Engineering an antibody Fv against an ArsC family transcriptional regulator

The target is a bacterial ArsC family transcriptional regulator: MTTVFGIKNCDTLKKALKWLDNQGIDYQYHDYRKDGLDAQMLQTFVAELGWEALINKRGTTYRQLSDEQKAHLDQASAIAIMLDNPAIIKRPLLVHKGSYYLGFKENQYADIFA

The starting Fv, numbered sequentially along its heavy (H:) and light (L:) chains, is: VH: QVQLVQSGAEVKKPGSSVKVSCKASGGSILYAPISWVRQAPGQGLEWMGWIVPGFGAENYAQKFQGRVIITADESSNTAYMELNSLKSEDTAVYYCAKLEFKVKKSGGKFDLQTSYIWGQGTMVTVSS VL: DIVLTQTPLSLPVSLGDQASISCRSSQSFVDSSGNTYLHWYLQKPGQSPKLLIYKVSNRASGVPDRFSGSGSGTDFTLKISRVEAEDLGVYFCSQHDFLLPITFGAGTKLELK

In silico complex, binder last:
């Protein structure tokens, strides 16, 4: 089973989905805003990848966090922030054959699906 | 809140199979582990395996590998445990349990609260 | 694999007594966030297990404050400050992280003298 998680209007996500289409790979796309996001889903991602890896620190959403929020980030507060602000989650997130991957690079996806 | 309702008690002969159902209401079974745990009379709790249906992930205890099959049906929000080649030693109460997470804010701090929600149990008796 | 060893296996008490139950693990399992997924359950006769304490020391919703959990590393303790009749039953420590196998201690039967 292959599932790609993200939100629409992301260039990196579009590139990933286009690459999968071009390779003829069957996948499901799960949009956090359209299809849902909850603590159970996020805890699965956190358990596999770590909460720090999931936070996009280079985006506007992260930069809008207070200094106190940034200094006191932990697993629980990170999940709370991701639930309220799905755009802070690094995307795409790929689940393939029980393995979890963040971001998109063509050479990495070529290795994953080889 | 989430509730788990299991199928009724069963009496089985050695060598047969049993399939126990676990229907969830008040929450989806897709993205958290559904575990199966059994308890023989007068004995402790024994984990059999789990499934995370939405991710196609599963894990079985080595003792049950090859005899237990854990499945789920998304449309009915129901998990199943099938145990094959039954022996008298398989007489037990079989529980399903779903892991629940809740993020709580108290005094300006966040905490990740964890609770298992347990089904009522299903007695399976294996007798000749 | 983690092995959980409970002591004692049987704990006779009088109502109003303090009770203390030990759980030792074969190895430490603290995650990078400082969480230890060591939990305590009570199972009364004919009932499914009920969560009392999660992550070493946190009381589950509806659990009286006479129950407390403590510990670190590989040594964990459940205490009952004043045993009531409704507290009788079998207590299990358990390790469960989200995607790992569940591990249970053998249980401690809390019973009247």

All structures and binding outcomes here are computed predictions, and none comes from an experiment.

1. The first candidate makes two substitutions in CDR-L3, F to Q at position L:98 and L to F at position L:99. It is a poorer predicted binder than its parent, the starting Fv, which is retained. In the parent, L:F98 rests against target helix residues Q43, T44 and A47, and L:L99 against E48 (target residues carry no prefix). The candidate cannot be placed reliably on the target, so its contacts are unknown, and either substitution could be responsible.

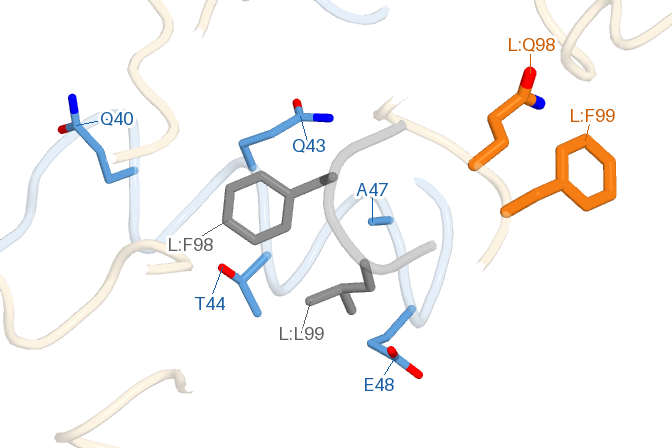
F to Q at position L:98 and L to F at position L:99 are overlaid on the parent's pose, with old side chains gray, new ones orange, and target Q40, Q43, T44, A47 and E48 blue. Here and below, any dashes link polar atoms that lie close in one sampled model; the text goes by what most predictions agree on, which may be fewer bonds.

2. T to E at position H:114, in CDR-H3, is predicted to be neutral. Neither side chain keeps a contact with the target, so the added negative charge probably has little to act on. The parent stands.

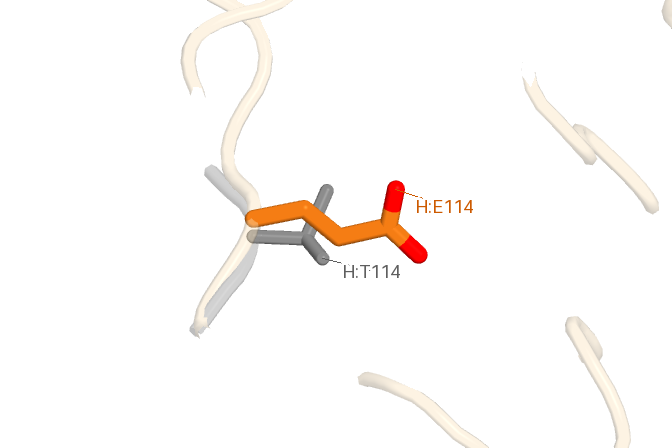
T to E at position H:114 is shown, with no target residue near enough to draw.

3. F to H at position L:98, made alone, gives a predicted loss and is discarded. The model finds no dependable binding position for this candidate. Histidine keeps a ring but is smaller and more polar, which suggests that the methyl groups of target T44 and A47 are better matched by a hydrophobic partner. The same reasoning would fit the glutamine of candidate 1.

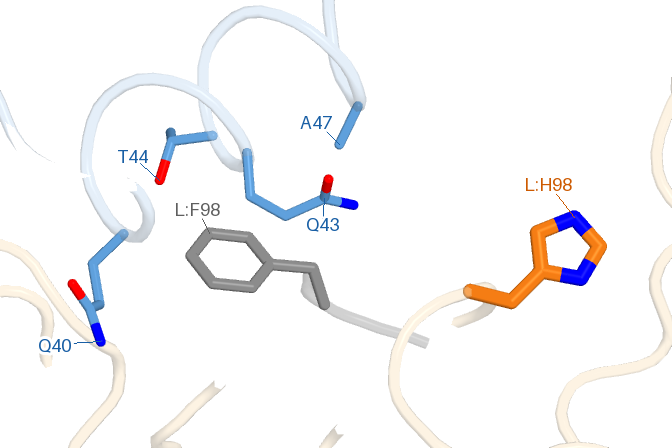
F to H at position L:98 is overlaid on the parent's pose beside target Q40, Q43, T44 and A47.

4. With Y to R at position L:37, in CDR-L1, the candidate is inferior by the score. L:Y37 only grazes target Q43 and Q75, yet with arginine the placement of the Fv becomes uncertain. Such light contacts hardly explain the loss, though the tyrosine may help shape the neighbouring loops. It stays in the parent.

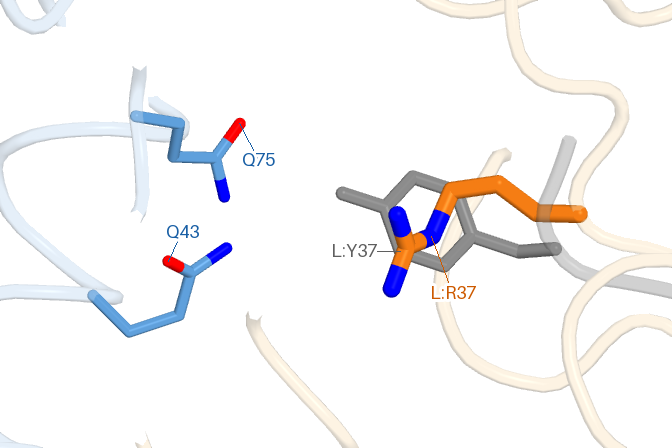
Y to R at position L:37 is overlaid on the parent's pose near target Q43 and Q75.

5. V to I at position H:52, in CDR-H2, brings a predicted gain, and this candidate becomes the parent. Neither residue steadily touches the target, so contacts do not account for the result. One possibility is that the extra carbon improves packing in the loop that presents H:F55 to target F5, T44 and F45.

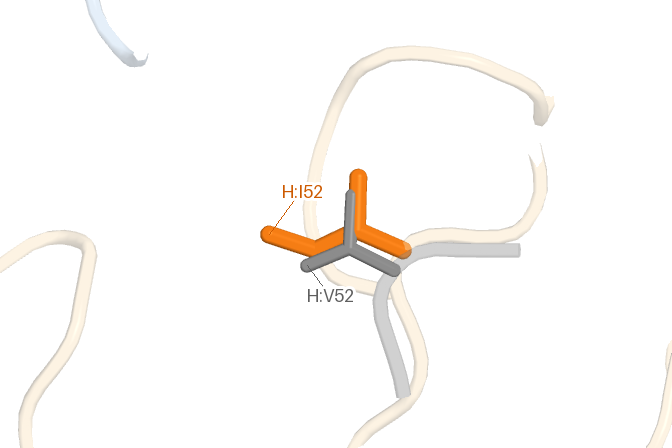
V to I at position H:52 appears without any target residue in range.

6. Substituting Y to K at position H:31, in CDR-H1, causes a large predicted loss and is rejected. In the parent, H:Y31 lies against target H30 and M41, whereas the lysine candidate has no trustworthy pose. A broad aromatic face suits histidine and methionine neighbours, and a flexible, charged chain probably cannot replace it.

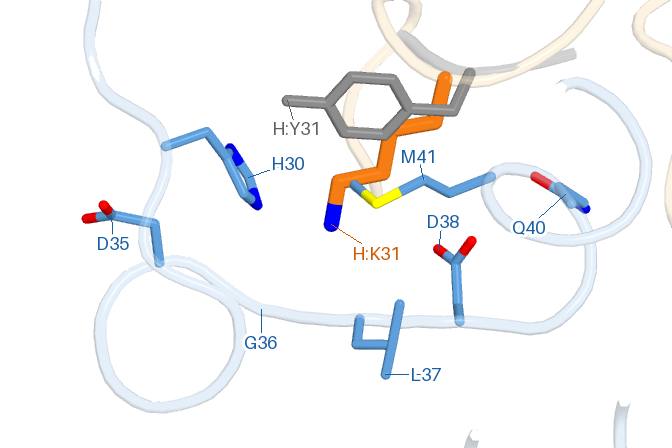
Y to K at position H:31 is shown among target residues including H30, D38, Q40 and M41.

7. Y to H at position L:37 is predicted to be strongly deleterious, and the parent is kept. The tyrosine only brushes target Q75, but with histidine the binding arrangement is again unresolved. Since both a long cation and a smaller ring fare poorly, the size and shape of tyrosine seem to matter more than its contacts reveal.

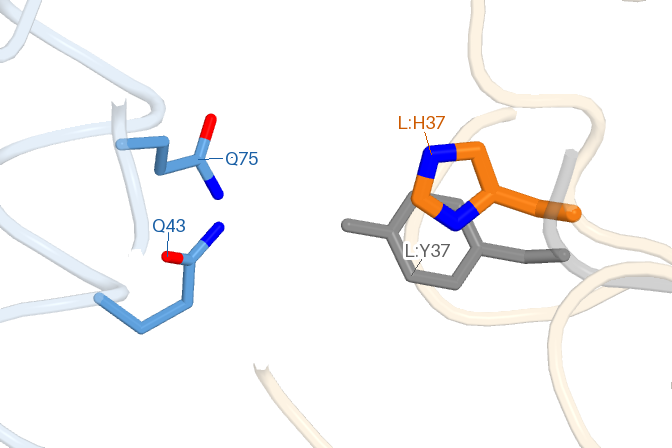
Y to H at position L:37 is drawn with target Q43 and Q75.

8. L to R at position H:112, in CDR-H3, makes a far poorer predicted binder and is dropped. H:L112 nestles against Q75, A76 and I79 on a target helix, and no reliable complex emerges with arginine. This largely nonpolar patch would probably offer little compensation for burying a charge.

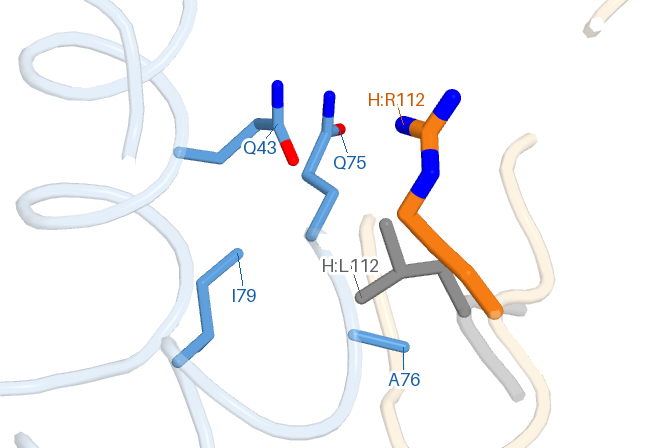
L to R at position H:112 is seen beside target Q43, Q75, A76 and I79.

9. The next candidate combines F to Y at position H:110, in CDR-H3, with I to T at position L:102, in CDR-L3. It is superior by the score, and both substitutions pass into the parent. H:Y110 covers target A76, S77 and A80 just as phenylalanine does, while position L:102 has no lasting target contact in either form. Elsewhere, L:S33 gains a hydrogen bond to target W51, L:N35 and L:Y37 gain them to Q75, and H:E100 loses one to Q40. A shift that engages CDR-L1 may underlie the gain, but neither substitution can be credited alone.

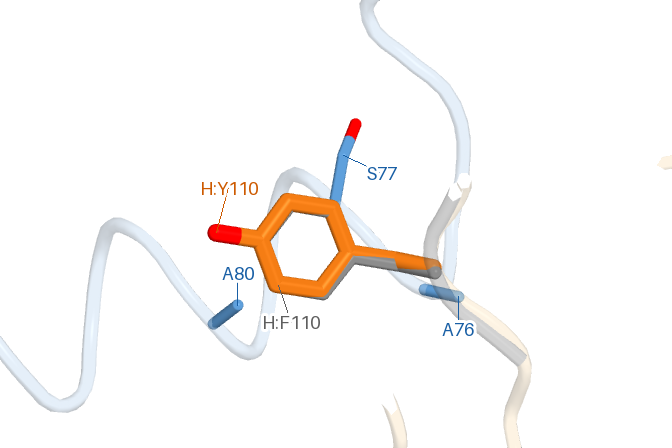
F to Y at position H:110 is shown against target A76, S77 and A80.

10. V to I at position H:103, in CDR-H3, leaves predicted binding about level, so the parent keeps valine. Valine touches target I79 and A80, whereas isoleucine touches A76 and I79. Meanwhile H:L112 loses its contact with I79, and L:S33 its hydrogen bond to W51. The larger side chain appears to redistribute packing without improving it.

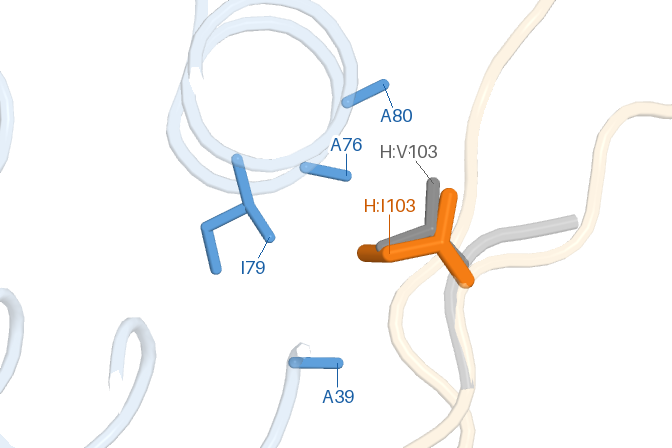
V to I at position H:103 is drawn with target A39, A76, I79 and A80.

11. L to T at position H:30, in CDR-H1, and K to N at position H:102, in CDR-H3, are together predicted to be beneficial. Both are carried forward. Neither position holds a target contact before or after. The candidate even loses the hydrogen bonds from L:S33 to target W51 and from L:Y37 to Q75, along with the contact between L:F98 and A47. The contacts therefore leave this gain unexplained, and each substitution's share is unknown.

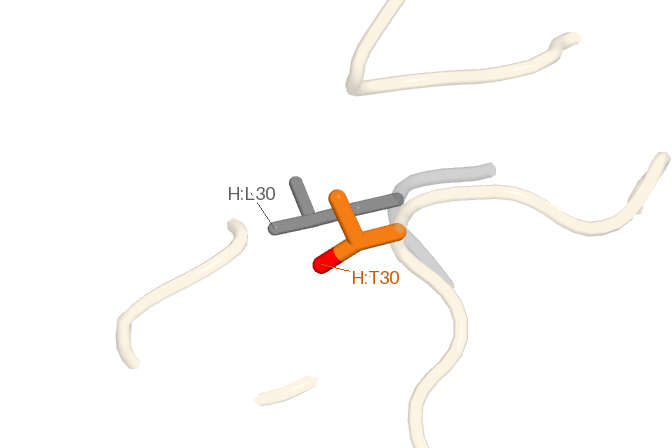
L to T at position H:30 is shown, with no target residue close enough to include.

12. G to R at position H:56, in CDR-H2, yields a better predicted binder, which becomes the parent. Glycine scarcely reaches M1, in a loop at the target's N terminus, while arginine packs against it. H:Y31 also trades a contact with target F5 for one with Q40. The long arginine side chain plausibly supplies a packing surface that glycine lacks.

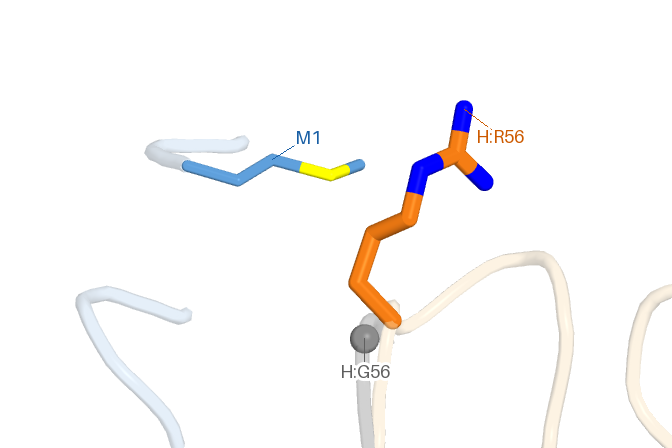
G to R at position H:56 is shown next to target M1.

13. Pairing P to Y at position H:53, in CDR-H2, with F to L at position H:101, in CDR-H3, makes no appreciable difference by the score. Neither is adopted. Position H:53 has no steady hold on the target with either residue. H:F101 makes a backbone hydrogen bond to target Q40 and leans on Q43, whereas leucine lacks that bond but packs against A39, Q40 and Q43. H:Y31 switches from Q40 back to F5. The wider packing may offset the missing bond.

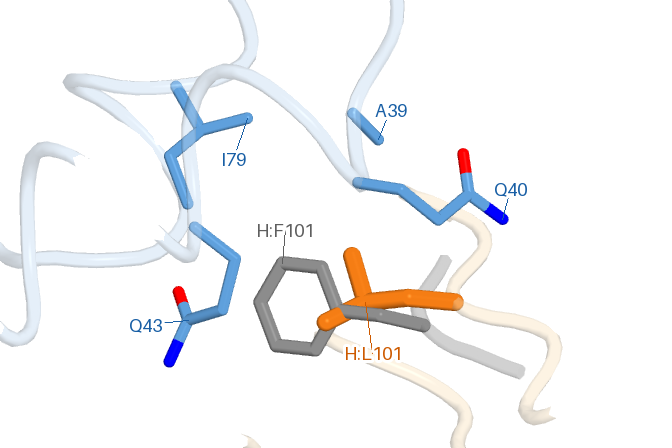
F to L at position H:101 is drawn with target A39, Q40, Q43 and I79.

14. F to L at position H:101, now with S to K at position H:106 in the same loop, is predicted to be neutral, and the parent is unchanged. Leucine meets target A39 and Q43, again without the bond to Q40, and neither residue at H:106 engages the target. Similar results in two pairings suggest that H:101 tolerates an aliphatic side chain.

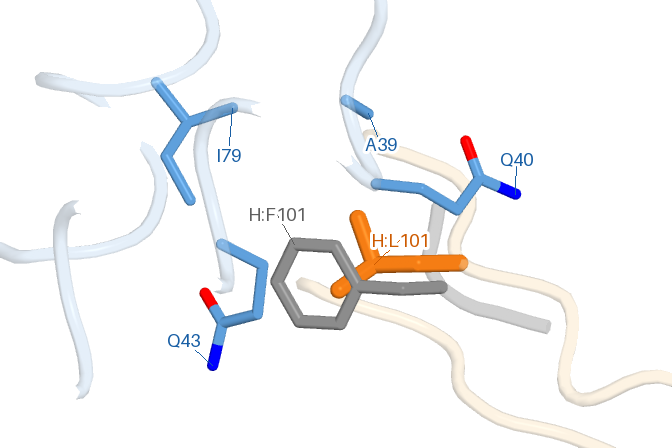
F to L at position H:101 appears in this candidate beside target A39, Q40, Q43 and I79.

15. A candidate with F to M at position H:55 and R to M at position H:56 is far inferior by the score and is set aside. H:F55 sits among target F5, T44, F45 and V95, a mostly hydrophobic site where strands meet a helix. H:M55 keeps T44 but otherwise moves to E48 and Y100, and H:M56 only skims M1. H:A32 and L:F98 lose target Q40, and L:L99 loses E48, although H:Y31 gains T44 and H:L99 gains a backbone hydrogen bond to Q40. Losing aromatic packing is a plausible cause, but the two substitutions are not tested separately.

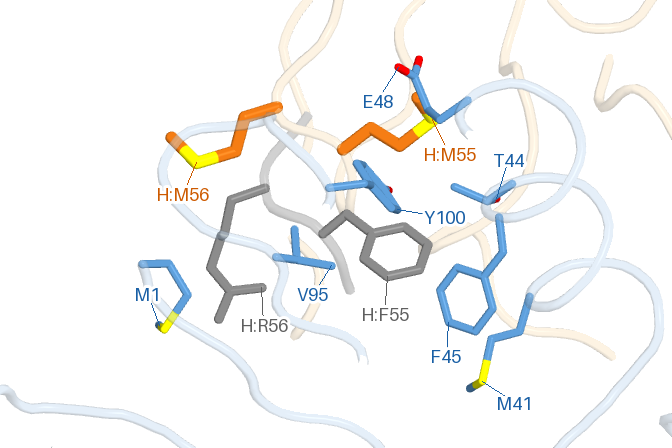
F to M at position H:55 and R to M at position H:56 are shown with target residues including M1, T44, F45, E48, V95 and Y100.

The best design overall is candidate 12, a far better predicted binder than the starting Fv, with a confidently modelled interface. It carries H:T30, H:I52, H:R56, H:N102, H:Y110 and L:T102.

Its sequence is: VH: QVQLVQSGAEVKKPGSSVKVSCKASGGSITYAPISWVRQAPGQGLEWMGWIIPGFRAENYAQKFQGRVIITADESSNTAYMELNSLKSEDTAVYYCAKLEFNVKKSGGKYDLQTSYIWGQGTMVTVSS VL: DIVLTQTPLSLPVSLGDQASISCRSSQSFVDSSGNTYLHWYLQKPGQSPKLLIYKVSNRASGVPDRFSGSGSGTDFTLKISRVEAEDLGVYFCSQHDFLLPTTFGAGTKLELK

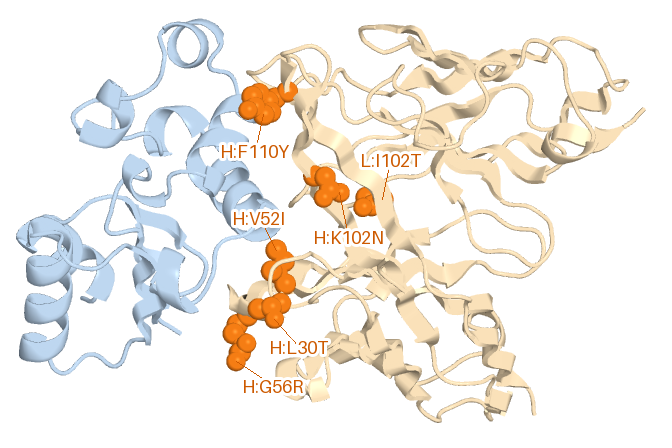
The whole final complex is shown with the target pale blue, the binder pale orange, and side chains that differ from the start as orange spheres.

Against this target, the predictions favor aromatic and aliphatic side chains over two helical patches and the adjoining strands. Around the first patch, H:Y31 covers target H30, Q40 and M41, H:F55 fills the site by F5, F45 and V95, and L:F98 and L:L99 follow the helix from Q40 to E48. H:A32 and H:F101 also meet Q40, with leucine apparently serving about as well at H:101. At the edge, arginine at H:56 is preferred to glycine and reaches M1.

On the second patch, from target Q75 to A80, the favored design uses valine at H:103 (isoleucine is comparable), an aromatic ring at H:110 and leucine at H:112, while L:S33 hydrogen-bonds to Q75. The predictions also favor isoleucine at H:52 and tyrosine at L:37, despite little or no direct contact. They disfavor a positive charge at H:31 or H:112, a polar side chain at L:98, and methionines in place of the H:F55 and H:R56 pair.